Worked trials on a binder for a PLK1-like protein kinase

The target is a serine/threonine-protein kinase PLK1-like from Bilateria, in the stretch of chain shown here.

Target: MKKITLLKYFRNYMSEHLLKAGANITPREGDELARLPYLRTWFRTRSAIILHLSNGTVQINFFQDHTKLILCPLMAAVTYIDEKRDFRTYRLSLLEEHGCCRELASRLRYARTMVDKLLSSRSACNRLKASS

Starting binder: GPELTLEELKEEFFQNAEEQVREAKAEGEDPEDILEEIIEQVAEAFYPQLQQNYGMSPEEFQEFKEELRRRLEAVLAQ

The predicted pose of the binder on its target:
């Protein structure tokens, strides 16, 4: 079963983003809340729209079933919004401890591929403005 | 280096959105869903940058969304 490797990937992403964004040993609770996050990068695939926000949040809006997956490094959490607009937020530690259902696991596998694309694109491109 | 002007930033966003819609149309996606997702989700996520860095008012943002819709509808009509 590859779910443990998948969840470790997201734990590492969330930890690394906080460190690189200057979220030190004592993250300031107001710094990112004092400014609304803005869109850093986005793209569309056959399956989804992918949004990457300045606070590290990645949102994936799936076309086929109108579901959404939100990866939030600040909360160390994953939110899944189903077709009926019911949402459930899972702390990543609880997913690691208890596992996740097949539907969420498949969407997280897709999300890993999308995060890989975002990280690849960022390392090769100066399109992101570091103004401020 | 100099920042993009507001108009350059908007045009870059429009062109990227048009390219994404052309690809989606070629794959047979539902055009109304594509438009609504881009306008209601992508453009809304873009607004904080437009507001904070360029001073775009809520009224100007509505005009931006209307222009985006017109451009994307034109791509879907082709």
């Amino acid at each position: 079963m590859k779910k443990i490797t998948l969840l470790k990937y997201f734990r590492n992403y969330m930890s690394e983003h906080l460190l690189k964004a200057g979220a030190n040993i004592t993250p300031r609770e107001g710094d990112e809340l004092a400014r609304l996050p803005y869109l850093r990068t986005w793209f569309r695939t056959r399956s989804a729209i992918i949004l990457h926000l300045s606070n590290g949040t990645v949102q994936i809006n799936f076309f086929q079933d109108h579901t959404k997956l939100i990866l939030c490094p600040l909360m160390a959490a994953v939110t899944y919004i189903d077709e009926k607009r019911d949402f459930r937020t899972y702390r990543l530690s609880l997913l690691e401890e208890h596992g996740c259902c097949r539907e969420l696991a498949s969407r997280l596998r897709y999300a890993r591929t999308m995060v890989d694309k975002l990280l690849s694109s960022r390392s090769a491109c100066n399109r992101l403005k570091a103004s401020s | 280096g100099p920042e993009l002007t507001l108009e350059e930033l908007k045009e870059e966003f429009f062109q990227n959105a048009e390219e994404q819609v052309r690809e989606a149309k070629a794959e047979g996606e539902d055009p109304e869903d594509i438009l609504e997702e881009i306008i209601e989700q992508v453009a809304e996520a873009f607004y904080p940058q437009l507001q904070q860095n360029y001073g775009m008012s809520p009224e100007e943002f509505q005009e931006f969304k209307e222009e985006l819709r017109r451009r994307l509808e034109a791509v879907l009509a082709q």

Every structure and every effect on binding described below is computed rather than measured, and is best read as a likely but unverified prediction.

Trial 1. The mutation is F46K, on the binder's second helix. F46 lies at the edge of the contact area, where its ring only grazes the target's L39. Binding of the target by this binder after F46K is predicted to have improved, and the mutation is carried forward. K46 touches L39 just as lightly, so its own contacts do not explain the gain. One possible reason is that a charged side chain suits a partly exposed position better than a greasy ring. Elsewhere, the binder's E27 gains a salt bridge with the target's R44, while A17 loses its packing on W42 and Q20 its hydrogen bond to the backbone of R44.

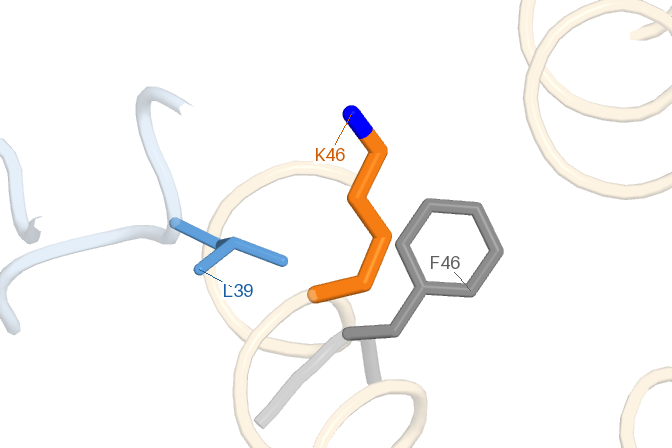
The F46K mutation beside the target's L39, with the old side chain in gray, the new one in orange and the target in blue. These views use one predicted model apiece and draw its polar contacts as dashes; the description keeps to bonds found in a majority of the models.

Trial 2. Four mutations are made together: Q20D/E23S/E27L/Q41K. On the first helix, Q20 packs on the target's W42, E23 lies close to R44, and E27 forms a salt bridge with R44. On the second helix, Q41 sits lightly among L51, Q59, N61 and K68. Against the target, the Q20D/E23S/E27L/Q41K variant is predicted to perform far worse than the best design so far, which stays unchanged. The model no longer places the binder with confidence, so no new contacts can be read. E27L removes a negative charge that was paired with an arginine, which may contribute, but the four effects cannot be separated.

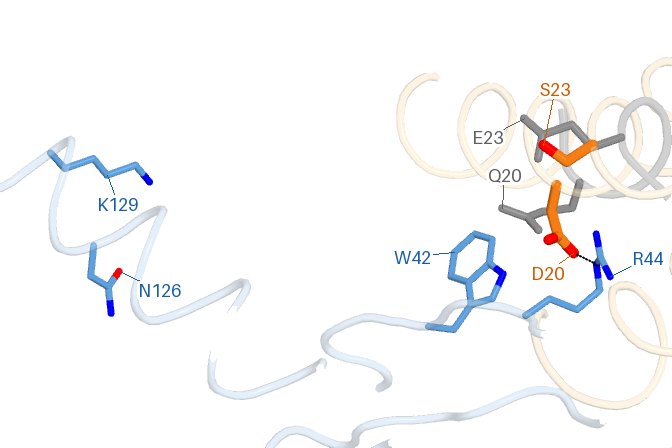
Q20D and E23S on the binder's first helix, with the target's W42, R44, N126 and K129.

Trial 3. The mutations are Q20N/E23L/Q49K/Q52Y. Q20 packs on the target's W42, and E23 lies lightly against R44. On the second helix, Q49 packs on Y38, while Q52 packs on R35 and its side chain hydrogen-bonds to the backbone of L36. The Q20N/E23L/Q49K/Q52Y variant's predicted binding to the target outperforms the best design so far, and all four mutations are carried forward. N20 keeps W42 and adds a hydrogen bond to R44. K49 keeps Y38 and adds one to the backbone of S132. Y52 keeps both of the old contacts and also covers A34, as a larger aromatic side chain plausibly would. L23 touches R44 no more than E23 did. The gain belongs to the group, not to any one member.

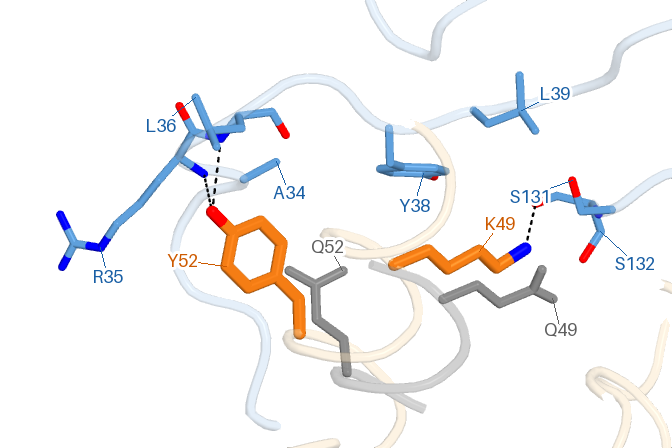
Q52Y and Q49K on the binder's second helix, with the target's A34, R35, L36, Y38, L39, S131 and S132.

Trial 4. A change is made to the binder: F13N/N16D/A24E/E37T. On the first helix, F13 and N16 both lie lightly against the target's W42, and A24 lies near R44. On the second, E37 packs on I49 and hydrogen-bonds to N61. The predicted outcome for binding is a steep decline, so the best design so far is kept. No confident placement of the binder remains. F13N exchanges an aromatic ring for a small polar group beside a tryptophan, a poorer match in polarity that may be part of the cause. The trial cannot say how much each mutation matters.

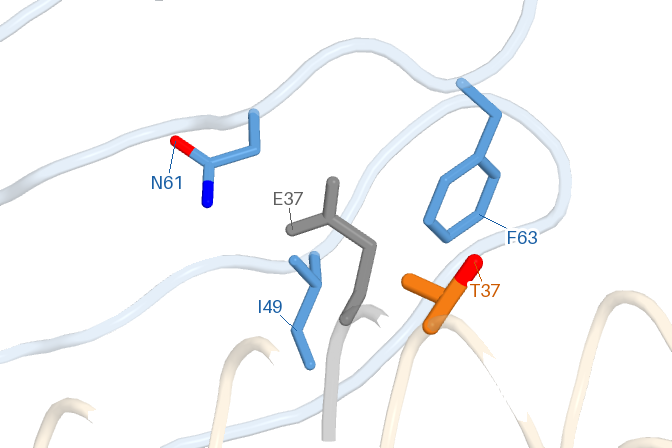
E37T on the binder's second helix, with the target's I49, N61 and F63.

Trial 5. The mutations are A17N/I38L/A45N/Y52G. A17, on the first helix, sits lightly against the target's W42. The other three are on the second helix: I38 packs on W42, A45 packs on L39 and shares a backbone-to-backbone hydrogen bond with it, and Y52 packs on A34 and R35 while its side chain bonds to the backbone of L36. Carrying A17N/I38L/A45N/Y52G, the binder is predicted to bind far worse than the best design so far, which stands. The interface can no longer be modelled with confidence. Glycine has no side chain with which to replace Y52's contacts, a likely contributor, though the other three changes may matter as much.

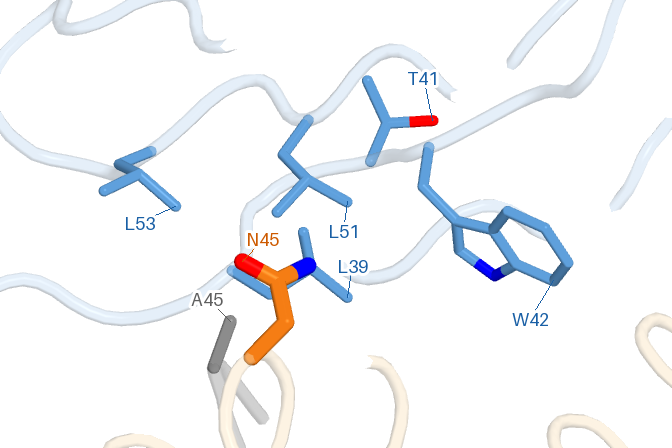
A45N, with the variant laid onto the earlier design's pose, near the target's L39, T41, W42, L51 and L53.

Trial 6. The single mutation is I38A. I38, on the second helix, packs on the target's W42. Binding of the target by this binder after I38A is predicted to have deteriorated badly, and the mutation is dropped. The model finds no dependable arrangement of the two chains. Because nothing else is altered, the predicted loss can be assigned to this position. Alanine keeps the greasy character but is much smaller, so it probably leaves W42 poorly covered.

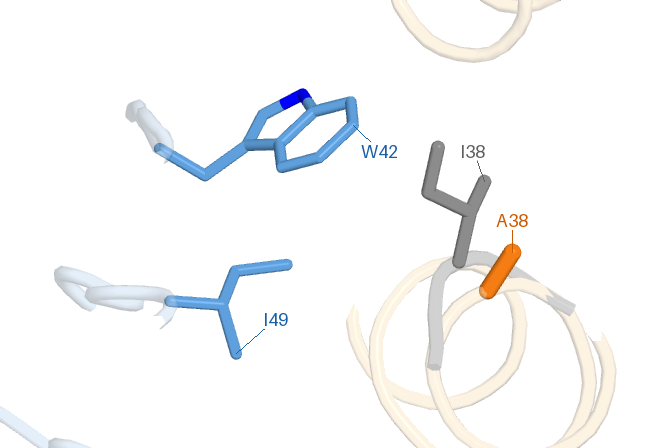
I38A on the binder's second helix, with the target's W42 and I49.

Trial 7. The mutations are E12D/F13N/E29T/Q41R. On the first helix, E12 packs on the target's K129 and F13 sits lightly by W42. E29, in the loop between the helices, packs on R46 and forms a salt bridge with it. Q41, on the second helix, lies loosely among L51, Q59, N61 and K68. Against the target, the E12D/F13N/E29T/Q41R variant is predicted to perform far worse than the best design so far, which is retained. Its placement is too uncertain to give contacts. Threonine carries no charge to pair with R46, so E29T is a reasonable suspect, but only one of four.

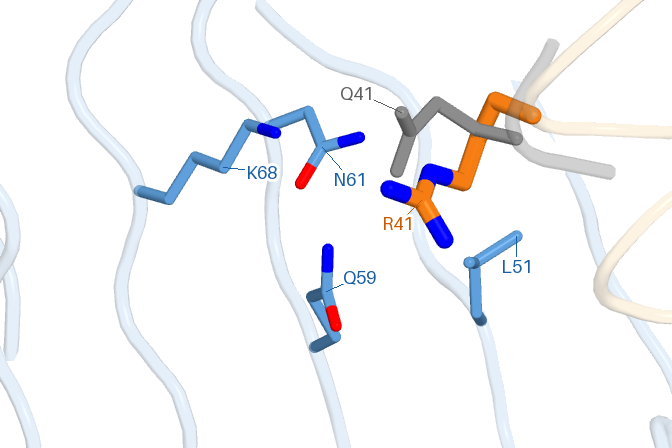
Q41R, with the variant laid onto the earlier design's pose, near the target's L51, Q59, N61 and K68.

Trial 8. The single mutation is I39F. I39 is on the second helix but has no steady contact with the target. The I39F variant's predicted binding to the target underperforms the best design so far by a wide margin, and the mutation is not kept. F39 makes no steady contact either. The changes appear elsewhere: E29 loses its packing and salt bridge with the target's R46, and I34 loses its packing on F63. The larger aromatic ring may disturb the binder's own packing, an inference that the target contacts cannot confirm.

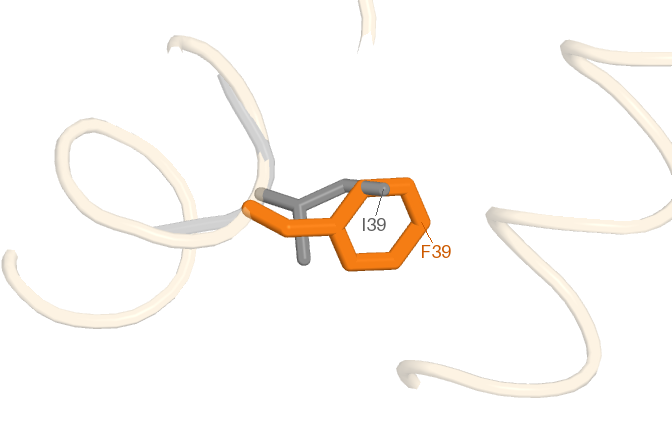
I39F on the binder's second helix, where no target residue is close enough to be drawn.

Trial 9. A change is made to the binder: E3D. E3 is in the loop before the first helix and has no steady contact with the target. The predicted outcome for binding is essentially no change, and the best design so far stays as it was. D3 does not reach the target either. Y52 loses its hydrogen bond to the backbone of the target's L36, yet the prediction hardly moves. Aspartate keeps glutamate's negative charge and is only slightly shorter, which fits so small an effect.

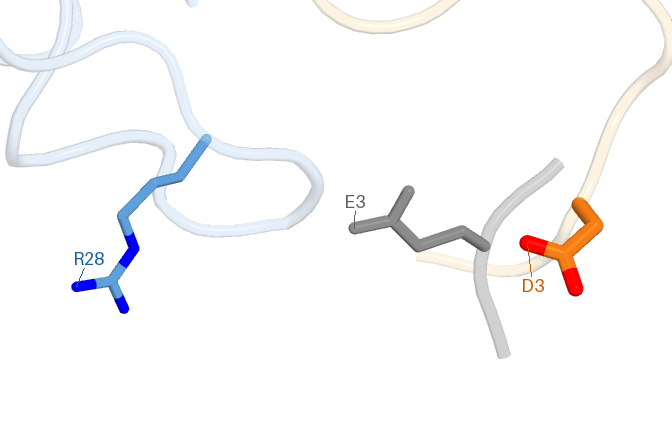
E3D near the start of the binder, with the target's R28.

Trial 10. The mutations are N16H/L23Y/P48L/K49F. N16 and L23, on the first helix, lie lightly by the target's W42 and R44 respectively. On the second helix, P48 packs on L36 and Y38, and K49 packs on Y38 while its side chain hydrogen-bonds to the backbone of S132. Carrying N16H/L23Y/P48L/K49F, the binder is predicted to bind far worse than the best design so far, which is kept. No trustworthy interface is modelled. The side chain of F49 cannot form a hydrogen bond as lysine's does, which may count against it, but the blame cannot be divided among the four.

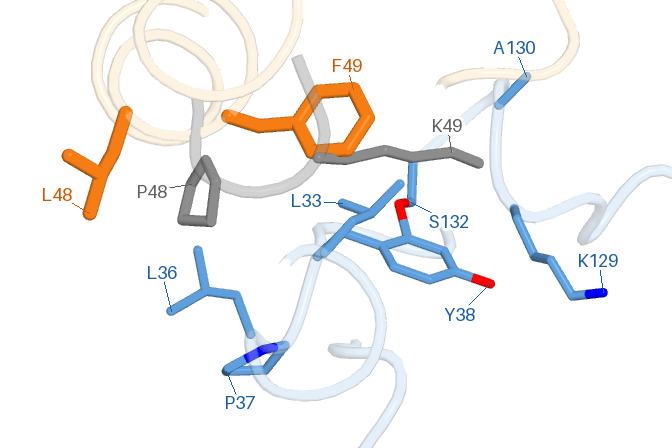
K49F and P48L on the binder's second helix, with the target's L33, L36, P37, Y38, K129, A130 and S132.

Trial 11. The mutations are E12Q/A17L/L23I/K49H. On the first helix, E12 packs on the target's K129, while A17 and L23 lie lightly by W42 and R44. On the second, K49 packs on Y38 and its side chain bonds to the backbone of S132. Binding of the target by this binder after E12Q/A17L/L23I/K49H is predicted to have deteriorated greatly, and none of the four is carried forward. The model is again unsure where the binder sits. A17L puts a bulkier side chain in a small residue's place close to W42, and crowding there is one possible cause among several.

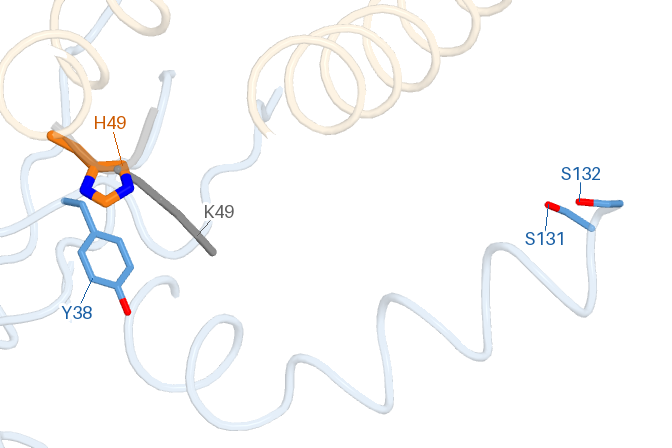
K49H on the binder's second helix, with the target's Y38, S131 and S132.

Trial 12. The single mutation is E37K. E37, on the second helix, packs on the target's I49 and hydrogen-bonds to N61. Against the target, the E37K variant is predicted to perform better than the best design so far, and it is carried forward. K37 gives up both old contacts and packs on F63 instead, as the whole binder shifts on the target. N20 now packs on R44, Q41 on N61, and V42 on I49 in place of L51, while E27 loses its salt bridge with R44. The gain may come from this resettling; the contacts of K37 alone do not account for it.

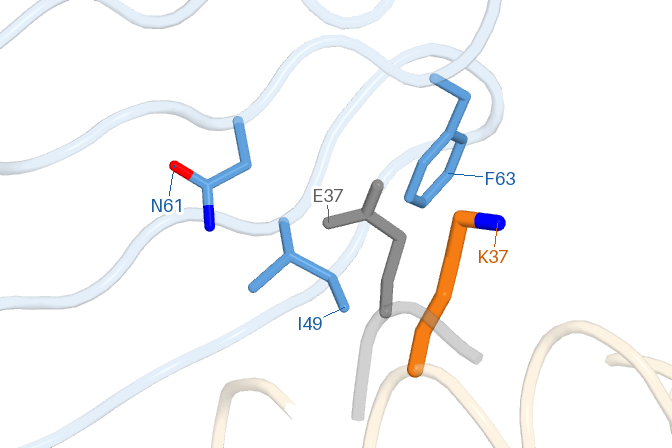
E37K on the binder's second helix, with the target's I49, N61 and F63.

Trial 13. The mutations are N20Q/K37E/K46F/K49Q, which restore the starting residues at four positions. N20 packs on the target's W42 and R44 and hydrogen-bonds to R44 through both its backbone and its side chain. K37 packs on F63, K46 on L39, and K49 on Y38. The N20Q/K37E/K46F/K49Q variant's predicted binding to the target underperforms the best design so far by a large margin, so the four are rejected. The pose shifts. Q20 now packs on W42 and F43 and bonds to the backbone of R44, E37 forms a salt bridge with R44 and packs on I49 and F63, F46 only brushes L39, and Q49 stays on Y38. A45 loses its backbone bond with L39, and P48 its packing on L36. F13 and A17 gain packing on W42, so the contacts do not clearly explain so large a drop.

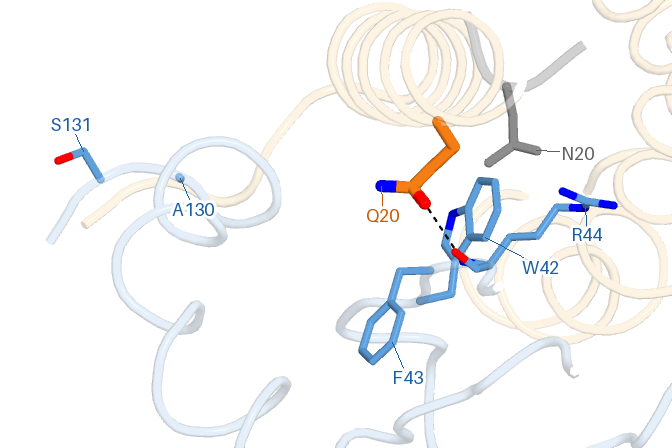
N20Q on the binder's first helix, with the target's W42, F43, R44, A130 and S131.

Trial 14. A change is made to the binder: N20D/I34K/K49Y/Y52D. N20 packs on the target's W42 and R44 and has two hydrogen bonds to R44. I34, at the start of the second helix, packs on R44 and F63. Further along, K49 packs on Y38 and Y52 on R35. The predicted outcome for binding is a severe decline, and the best design so far is unchanged. The binder has no confident placement. I34K sets a positive charge beside an arginine, and repulsion there is a likely contributor, though not one this trial isolates.

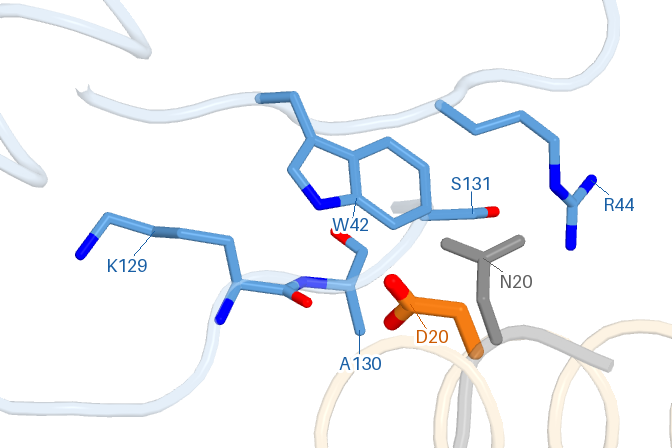
N20D, with the variant laid onto the earlier design's pose, near the target's W42, R44, K129, A130 and S131.

Trial 15. The single mutation is E29R. E29, in the loop between the helices, forms a salt bridge with the target's R44 and packs on R46. Carrying E29R, the binder is predicted to bind far worse than the best design so far, and E29 is kept. R29 has no steady contact, and the binder settles in a different pose. The mutation reverses the charge facing two arginines, so attraction probably gives way to repulsion.

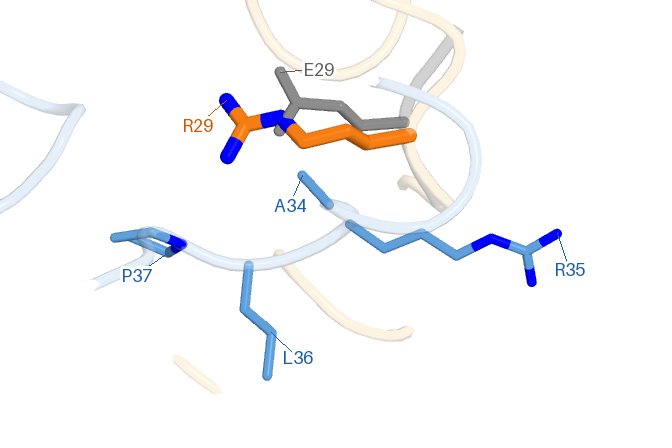
E29R, with the old binder laid onto the new pose, near the target's A34, R35, L36 and P37.

Trial 16. The mutations are N16R/V42P/K46F/K49Q. N16, on the first helix, lies lightly by the target's W42. On the second, V42 packs on W42 and I49, K46 on L39, and K49 on Y38. Binding of the target by this binder after N16R/V42P/K46F/K49Q is predicted to have deteriorated sharply, and the best design so far remains. No reliable pose is found. Proline inside a helix usually disrupts it, so V42P may well be harmful, but the other three changes cannot be cleared.

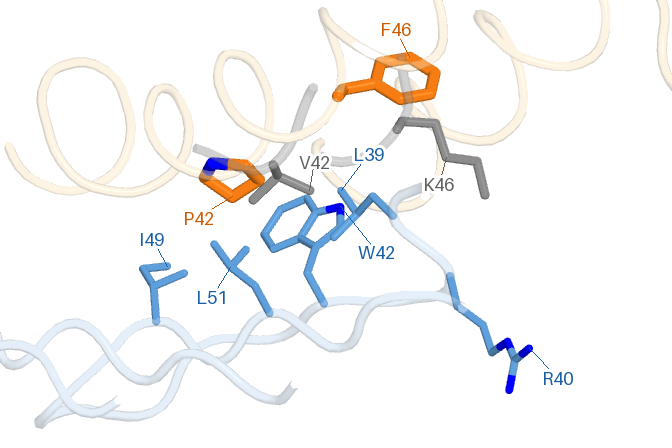
V42P and K46F on the binder's second helix, with the target's L39, R40, W42, I49 and L51.

Trial 17. The single mutation is E19L. E19 is on the first helix and has no steady contact with the target. Against the target, the E19L variant is predicted to perform far worse than the best design so far, which is kept. The binder takes up a different pose, in which L19 packs on the target's L71 and V115. An exposed greasy side chain may favor this other greasy patch over the original site.

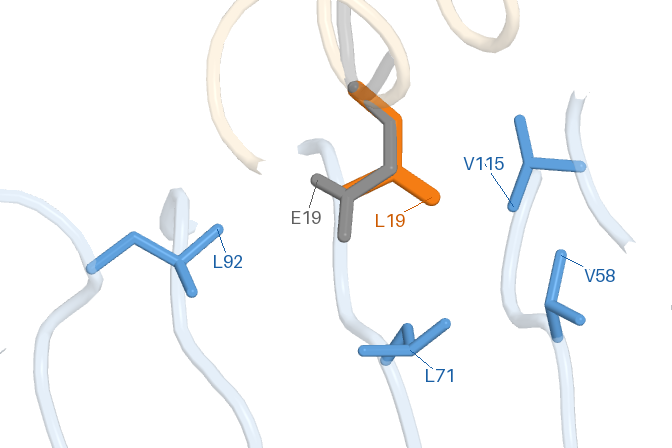
E19L, with the old binder laid onto the new pose, near the target's V58, L71, L92 and V115.

Trial 18. The single mutation is N53Q. N53, late in the second helix, has no steady contact with the target. The N53Q variant's predicted binding to the target parallels the best design so far, which is not replaced. Q53 just reaches Y38. The two side chains are alike in polarity and differ little in size, which fits the flat result.

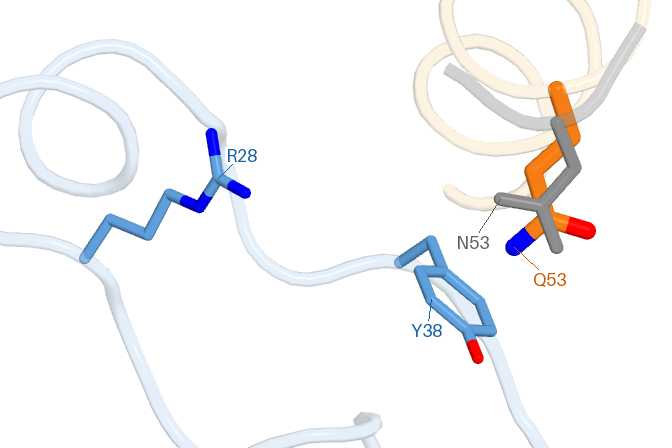
N53Q on the binder's second helix, with the target's R28 and Y38.

The best design overall is therefore the one reached in trial 12, which carries F46K/Q20N/E23L/Q49K/Q52Y/E37K. It is predicted to bind far better than the starting binder.

Final binder: GPELTLEELKEEFFQNAEENVRLAKAEGEDPEDILEKIIEQVAEAKYPKLQYNYGMSPEEFQEFKEELRRRLEAVLAQ

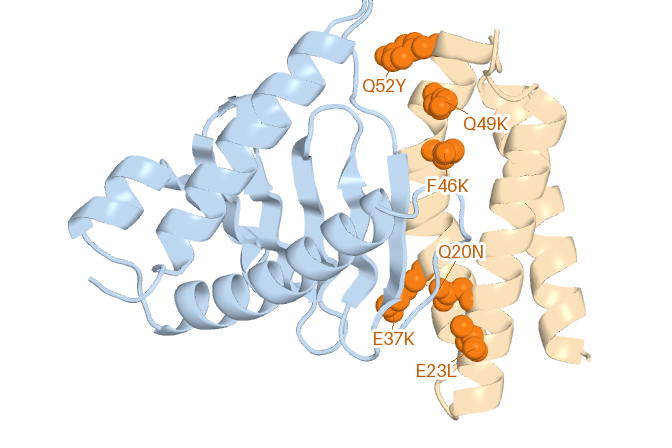
The whole final complex, with the target in pale blue, the binder in pale orange and the side chains that differ from the start as orange spheres.

What this target wants from a binder, as far as the predictions favor anything, is a greasy second helix flanked by well-placed polar and charged groups. I38 has the firmest support: it covers the target's W42, and trimming it to alanine is costly. V42 packs on W42 and I49, and I34 on R44 and F63; both look best left greasy, though they were changed only in groups. A45 is small and meets L39 closely, so bulk there is a risk.

In the loop, E29 should stay negative to face R44 and R46; reversing its charge alone is predicted to be very harmful. N20 suits W42 and R44, and Y52 suits R35, but their support comes from grouped mutations. Lysine is favored at 37 and 46, each by a single mutation, and at 49 within a group. Q41 bonds to N61, and the two groups that gave it a positive charge, near K68, both fared badly.

Positions away from the target also need care. I39F and E19L are each predicted to be very damaging, whereas the mild exchanges E3D and N53Q change little. The predictions therefore favor keeping the greasy core contacts and the negative loop, and avoiding new greasy side chains on exposed surfaces, positive charge beside the arginines, and proline within the helices.